Designing a minibinder for a mycobacterial SnoaL-like protein

The target is a SnoaL-like domain-containing protein from an unclassified Mycobacterium, possibly one domain of a longer chain.

Target sequence: MEPTQIARTYFDSWKRQDFDGLRAILADDVTFSGPMGTASGADDYVTQLAGFGQMLDDITIEKMLADDRDVLTWFNLHPKGGDPVPVVNWCHVEDGLAQRVRVVFDPRPLL

Starting binder, 82 residues: NSIPTRLVAMAIRYIARYRRDPGNPDYREAPRILREVQRLDRQISKLDPGDPEAKRLERRFYRLMFKLVYLINQVKMAQAAQ

Backbone model:
Amino acid sequence: MEPTQIARTYFDSWKRQDFDGLRAILADDVTFSGPMGTASGADDYVTQLAGFGQMLDDITIEKMLADDRDVLTWFNLHPKGGDPVPVVNWCHVEDGLAQRVRVVFDPRPLL
Amino acid sequence: NSIPTRLVAMAIRYIARYRRDPGNPDYREAPRILREVQRLDRQISKLDPGDPEAKRLERRFYRLMFKLVYLINQVKMAQAAQ
């Protein structure tokens, strides 16, 4: 699966709470890191996305840029009880699956 | 009104597994926040969904849930570094 297709499936599935759809595009040993936490392995990552997603009203994409193996998505978290937070997601793709996911944002408005 | 079930379960598992560390105040903060989240949930469940008090309590509830996620991950990272 191409990086842009992986990223669109990722955000669409997360927004819909379709965690089977999320799991399907992740390598078994995917890693995630960001300012609010880390995950190691697909089951761990899906569990954390599921929990974090329950605290959101919406997820909205502004821009997506990709090359052959990587996709960067500028999006907004819409947290329950707070103002939108801009985030950049960097997904690295290997063998048609998300292998490494990193996010960058200022977590202080959430805390 | 509902508590994010996956986050609560994750919090309980990490607090129960992790031994108290007197030198790390984050361990004491996470249990306190979990208790306050549970208290707020009970208060919110007694109110009508459109009640302005319920909305105010829900806002505090979600900010504490975000803080709890942050603290649990700080504990997780501290354990992995040992």

The site includes the target's Gly34 to Thr38, a helical stretch from Gln48 to Met55, Pro79 to Gly81, and the chain end around Leu110. The binder meets it with helices 1 and 3. All structures and binding outcomes here are computed, not measured. Each trial makes swaps in the working design, the best binder so far, and is compared with it.

The first trial, Y62D, replaces a helix 3 tyrosine lying against the target's Met55 and Lys80. Taken alone, this variant is predicted to bind far less tightly. No reliable pose emerges, probably because a short, charged aspartate cannot cover methionine as a ring does.

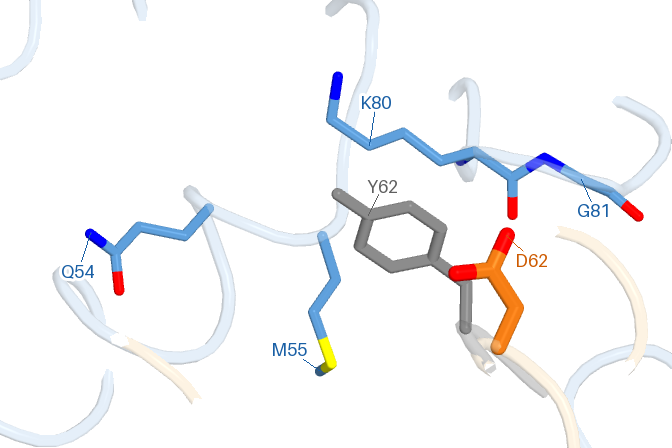
Y62D overlaid on the earlier pose near the target's Met55 and Lys80, with the old side chain gray, the new one orange and target residues blue. Only one of the repeated predictions is pictured each time, with dashes for its possible hydrogen bonds; some don't hold up in repeat predictions, and the text doesn't count them.

R63Y/F66I changes an arginine hydrogen-bonded to the backbone of the target's Leu111 and a phenylalanine nestled among its Met36, Phe52, Met55, Pro79 and Leu110. With these swaps, the target is expected to find the binder a much looser partner. The pose is uncertain. Isoleucine may underfill that hydrophobic pocket, though either swap could be responsible.

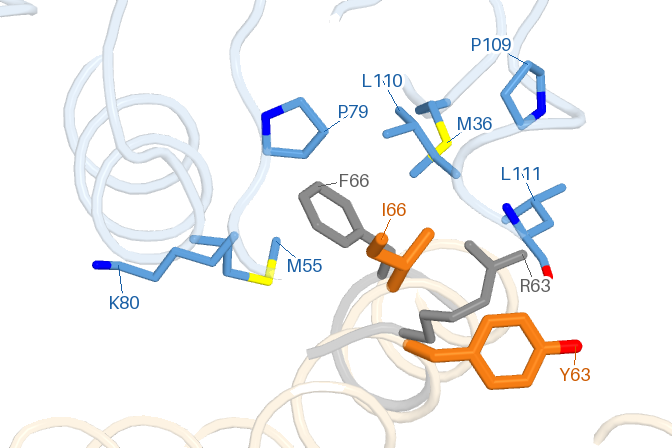
R63Y/F66I overlaid on the earlier pose, with the target's Met36, Met55 and Leu111.

In P4A/R63K, the proline touches the target's Gln54 and the arginine bonds to its Leu111 backbone. The modelled association seems to hold, and the working design stays. Ala4 makes no lasting contact, while Lys63 bonds to the target's Pro109 backbone, suggesting that another long, basic donor can serve.

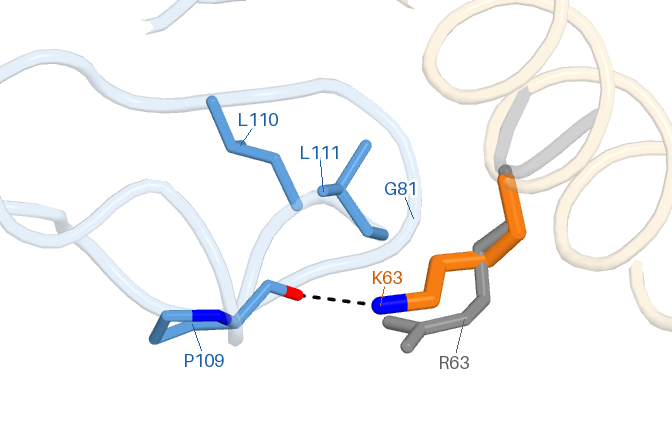
R63K beside the target's Pro109, Leu110 and Leu111.

P4I/R59Y/N73K alters residues touching, respectively, the target's Gln54, its Gly81, and its Met36 and Gly37. Predicted affinity falls sharply. Without a dependable pose, the loss cannot be traced to any one swap.

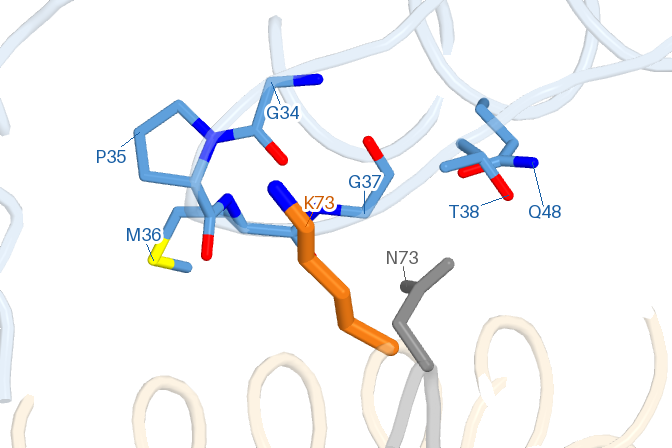
N73K overlaid on the earlier pose, along the target's Gly34 to Thr38.

D21S changes a loop aspartate with no steady target contact. The computed association is favored over the working design, so the swap is carried forward. Ser21 makes no contact either, although the binder's Met10 now meets the target's Gly51. The effect is presumably indirect.

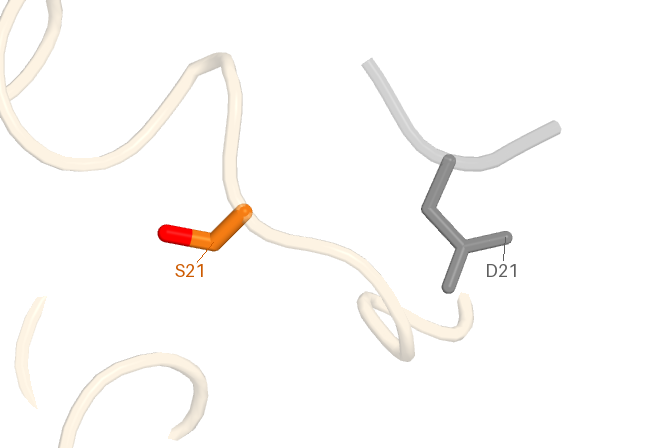
D21S, with the old binder overlaid on the new pose and no target residue nearby.

In N1Q/I3V/Y14L/L68I, Ile3 grazes the target's Gln54 and Tyr14 its Thr47, while the other two make no contact. This variant may well bind more tightly in the model, and it becomes the working design. Of the new residues, only Val3 brushes the target, at Gln54 and Lys80. The binder's Asn73 gains hydrogen bonds to the target's Gly34 and Pro35 backbone and to Thr38. That may outweigh the binder's Lys76 losing a salt bridge to Asp44 and its Met77 leaving Thr38, but no single swap can be credited.

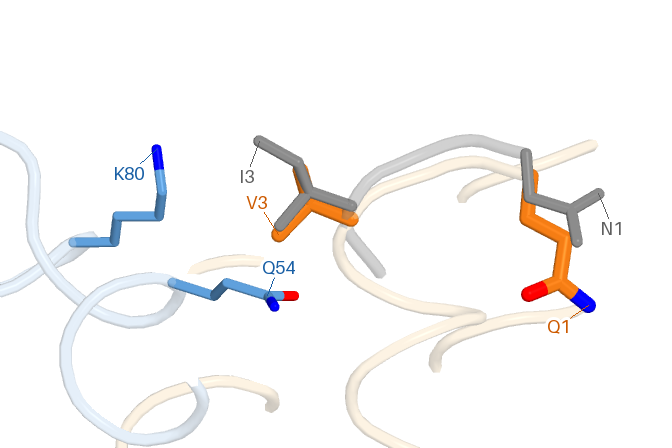
N1Q/I3V with the target's Gln54 and Lys80.

L7I/Y62F changes two residues that share the target's Met55, with Leu7 also touching Gln54 and Tyr62 touching Lys80. The target is predicted to find this a much looser partner. Both new residues lose Met55 and keep their other contact. The binder's Val69 also leaves the target's Met36, and its Asn73 loses the bonds to Gly34 and Pro35. Even these conservative swaps appear, together, to unseat the helices.

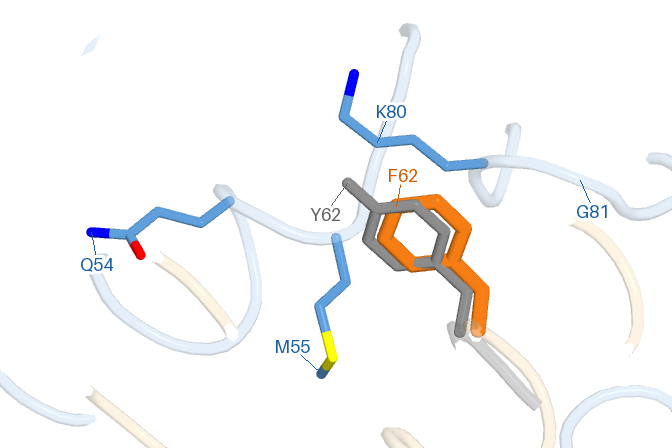
Y62F near the target's Met55 and Lys80.

R6Y/F66I/N73E/Q74L replaces an arginine skimming the target's Gln54, the pocket phenylalanine, the asparagine bonded along the target's Gly34 to Thr38, and a glutamine without contacts. The modelled association seems to deteriorate severely, leaving no trustworthy pose. F66I is again a suspect, as is glutamate, which normally cannot donate hydrogen bonds to backbone carbonyls.

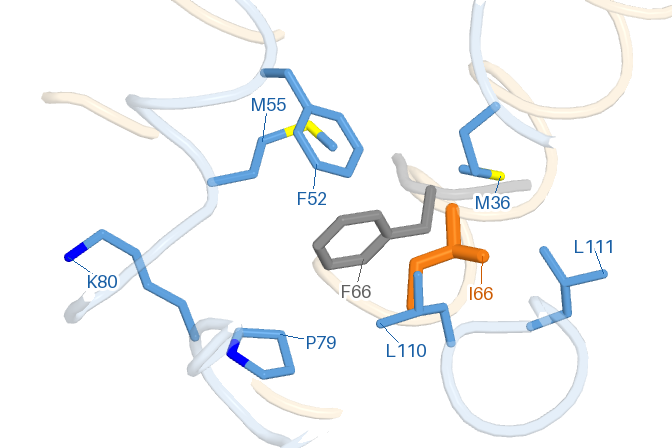
F66I overlaid on the earlier pose, among the target's Met36, Phe52, Met55 and Leu110.

Q79D changes a helix 3 glutamine that does not engage the target. Predicted affinity stays about where it was, and the swap is not kept. Aspartate makes no contact either, which likely explains the indifference.

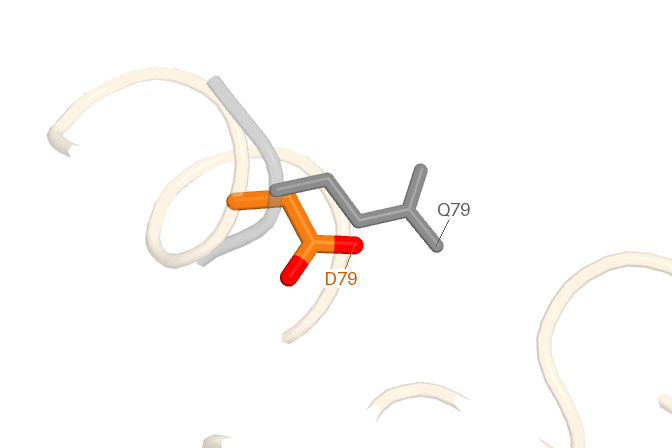
Q79D, with no target residue nearby.

M65Y/N73F replaces a methionine resting on the target's Met55 and the hydrogen-bonding asparagine. The computed association is disfavored relative to the working design. Tyr65 keeps Met55, and Phe73 lies along the target's Pro35 to Thr38 but cannot hydrogen-bond there. The binder's Phe66 also loses the target's Met36. Added nonpolar contact seems a poor trade for those bonds.

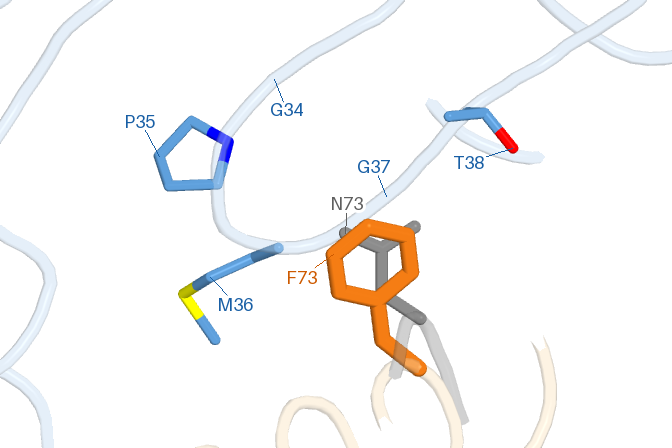
N73F along the target's Gly34 to Thr38.

I12E/P22D changes a helix 1 residue and a loop residue, neither in steady contact with the target. The variant is predicted to bind more tightly, and both swaps are kept. The new acids make no contacts either, so the interface does not explain the gain.

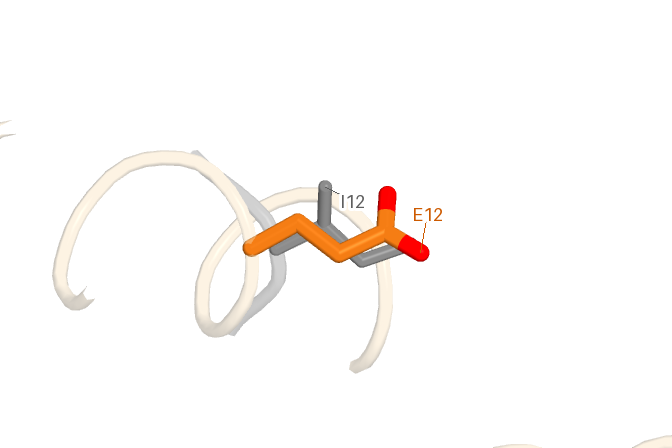
I12E, with no target residue nearby.

In K67W/Q74Y/K76S, Lys67 touches the target's Leu111, Gln74 is free, and Lys76 bonds to the target's Thr38 backbone. The target is expected to find this a far looser partner. Trp67 retains Leu111 and Tyr74 adds nothing. Ser76 loses Thr38, probably being too short, and the binder's Asn73 gives up its bond to Gly34 and one to Thr38.

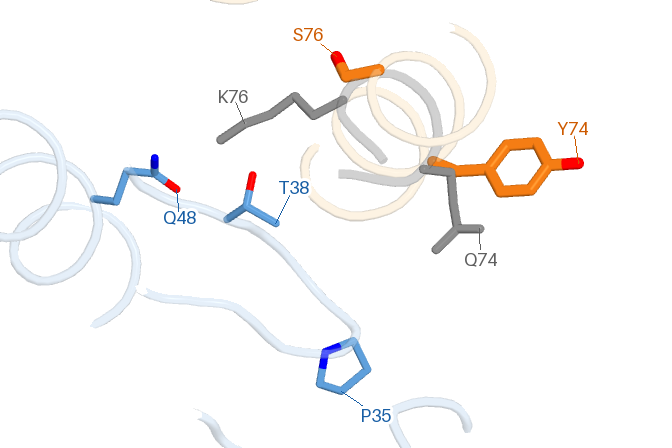
Q74Y/K76S near the target's Pro35, Thr38 and Gln48.

V3T/M10L/R59F/F66Y alters residues touching the target's Gln54, Gly51, Gly81 and hydrophobic pocket, in that order. The modelled association seems to worsen greatly. Thr3 and Leu10 make only glancing contact, while Phe59 keeps Gly81. Tyr66 bonds to the backbone of the target's Met55 and Lys80 but loses Met36, and the binder's Asn73 loses bonds to Gly34, Pro35 and Thr38. Accommodating the hydroxyl may shift helix 3, though the swaps are not separated.

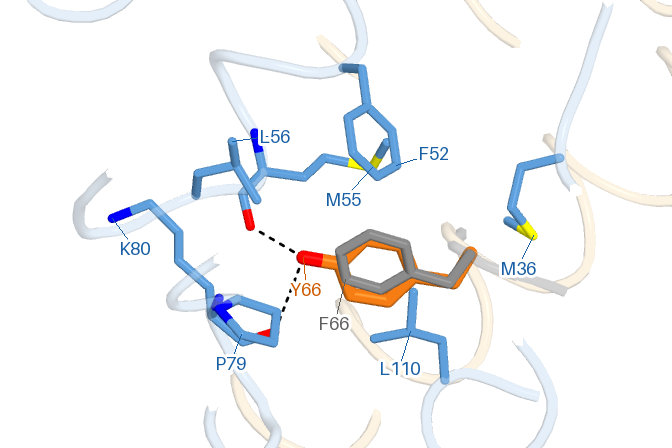
F66Y among the target's Met36, Phe52, Met55 and Lys80.

In R17E/R59T/M65W, Arg17 has no contact, Arg59 touches the target's Gly81, and Met65 its Met55. Predicted affinity drops steeply. Thr59 loses contact, Trp65 meets the target's Gln48 instead, and the pose shifts. Binder helix 1 trades the target's Gln54 and Met55 for Thr47 and Ala50, perhaps because the bulky indole does not fit where methionine did.

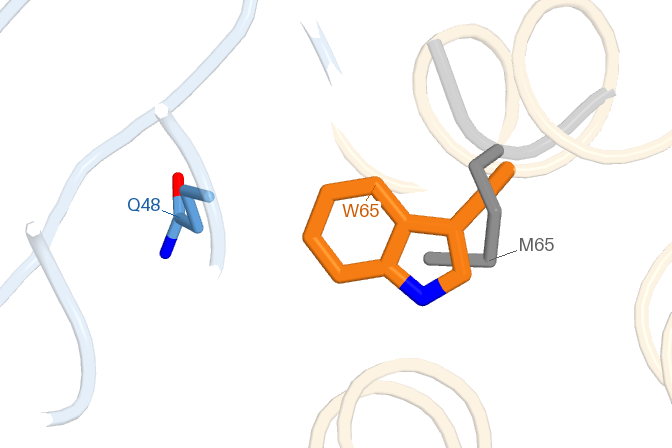
M65W near the target's Gln48, with the old binder overlaid on the new pose.

I15V shortens a helix 1 side chain with no target contact. The computed association is on par with the working design, which stands. Valine also stays clear of the target, so the missing carbon probably matters little.

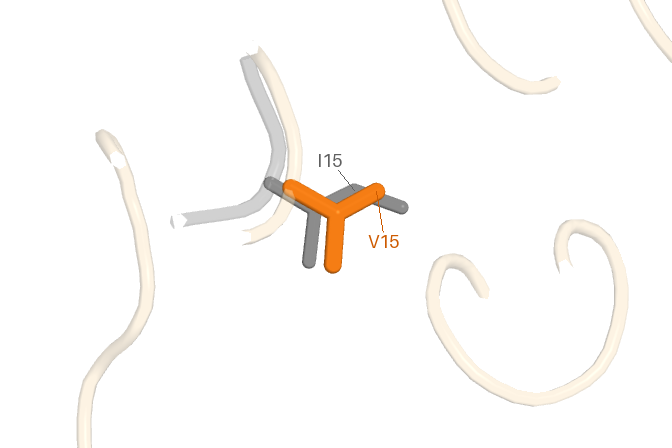
I15V, with no target residue nearby.

R17A/P31A/N73H changes non-contacting residues in helices 1 and 2, along with the asparagine bonded to the target's Gly34, Pro35 and Thr38. This variant may well bind more tightly, by prediction, and becomes the working design. The alanines make no contacts. His73 keeps the Gly34 backbone bond and lies against the target's Met36 and Gly37, while the binder's Lys76 gains a further bond to Thr38. Histidine offers both a ring and a donor, but the alanines may also contribute, perhaps by favoring helix.

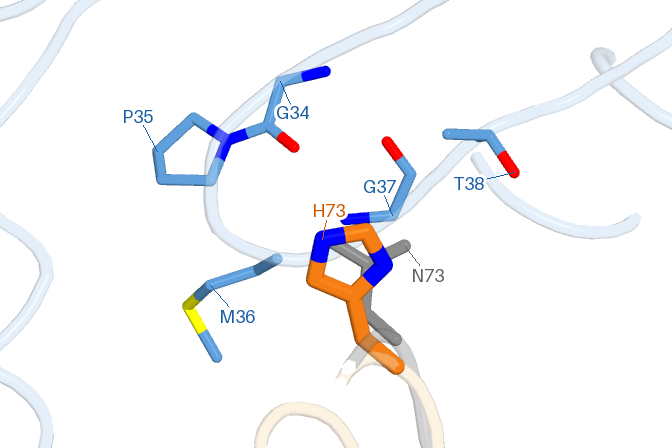
N73H along the target's Gly34 to Thr38.

In R59H/R63Y/Y70V/M77T, Arg59 touches the target's Gly81, Arg63 now bonds to its Pro109 backbone, Tyr70 covers its Met36, Pro107 and Leu111, and Met77 meets its Thr38. The target is predicted to find this a much looser partner. No convincing pose results, plausibly because so much of helix 3's contact face changes at once.

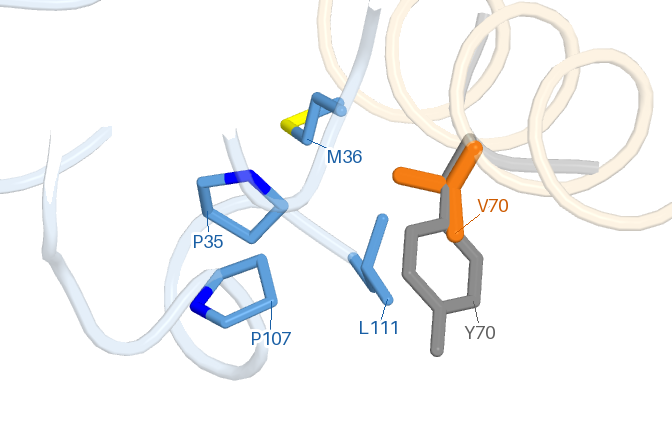
Y70V overlaid on the earlier pose, near the target's Met36, Pro107 and Leu111.

K76H replaces the lysine bonded to the target's Thr38, including its backbone. The modelled association seems to deteriorate. His76 keeps a bond to Thr38 but loses the backbone one, suggesting that lysine's reach and flexibility matter.

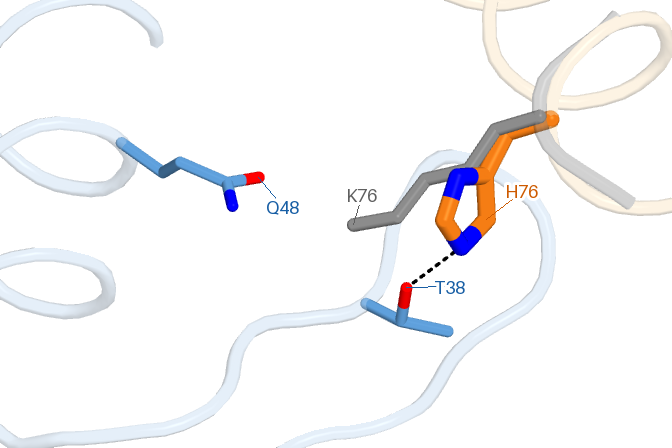
K76H beside the target's Thr38 and Gln48.

Y62K replaces the tyrosine against the target's Met55 and Lys80. Predicted affinity falls sharply, with no reliable pose. Since aspartate fares as poorly, losing the ring is a likelier cause than the sign of the charge.

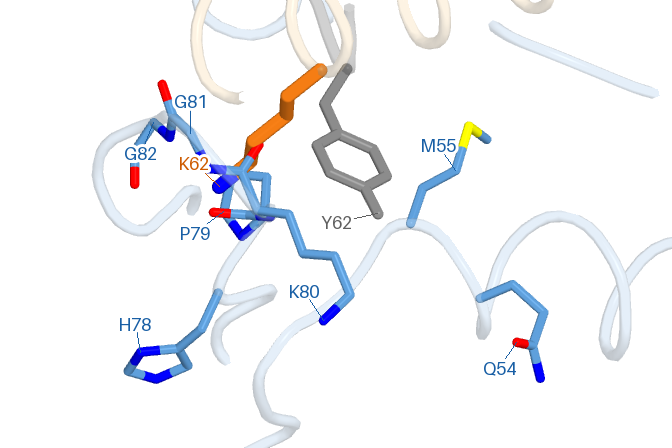
Y62K overlaid on the earlier pose, near the target's Met55 and Lys80.

The best design overall carries N1Q/I3V/I12E/Y14L/R17A/D21S/P22D/P31A/L68I/N73H. It is predicted to bind far better than the start, with a confidently modelled interface.

Final sequence: QSVPTRLVAMAERLIAAYRRSDGNPDYREAARILREVQRLDRQISKLDPGDPEAKRLERRFYRLMFKIVYLIHQVKMAQAAQ

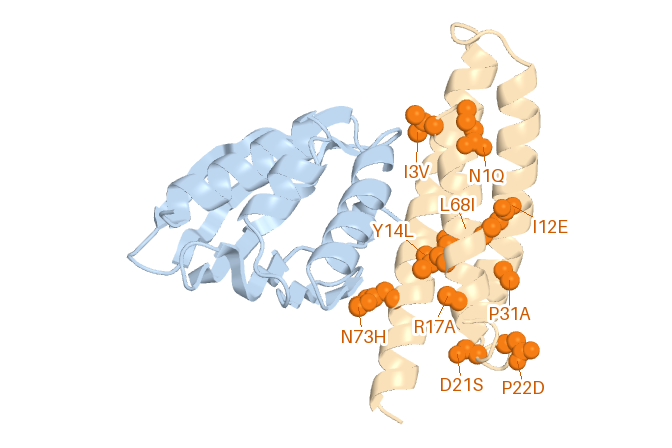
The final complex, with the target pale blue, the binder pale orange and side chains that differ from the start as orange spheres.

The predictions favor a hydrophobic core around the target's Met55 and Met36. The binder's Phe66 fills the pocket, Leu7, Tyr62 and Met65 surround Met55, and Val69 and Tyr70 cover Met36. Charge at binder position 62 is clearly disfavored. Isoleucine or tyrosine at 66, tryptophan at 65 and L7I/Y62F also call for caution, although each is seen only in combination.

At the edges, the predictions favor hydrogen-bond donors reaching the target's backbone: histidine or asparagine at binder position 73, lysine at 76 in preference to histidine or serine, and arginine or lysine at 63. Every variant that replaces the binder's Arg59 fares poorly, though always alongside other swaps. Most retained swaps lie away from the target, so the predictions favor preserving this contact face while varying the scaffold behind it.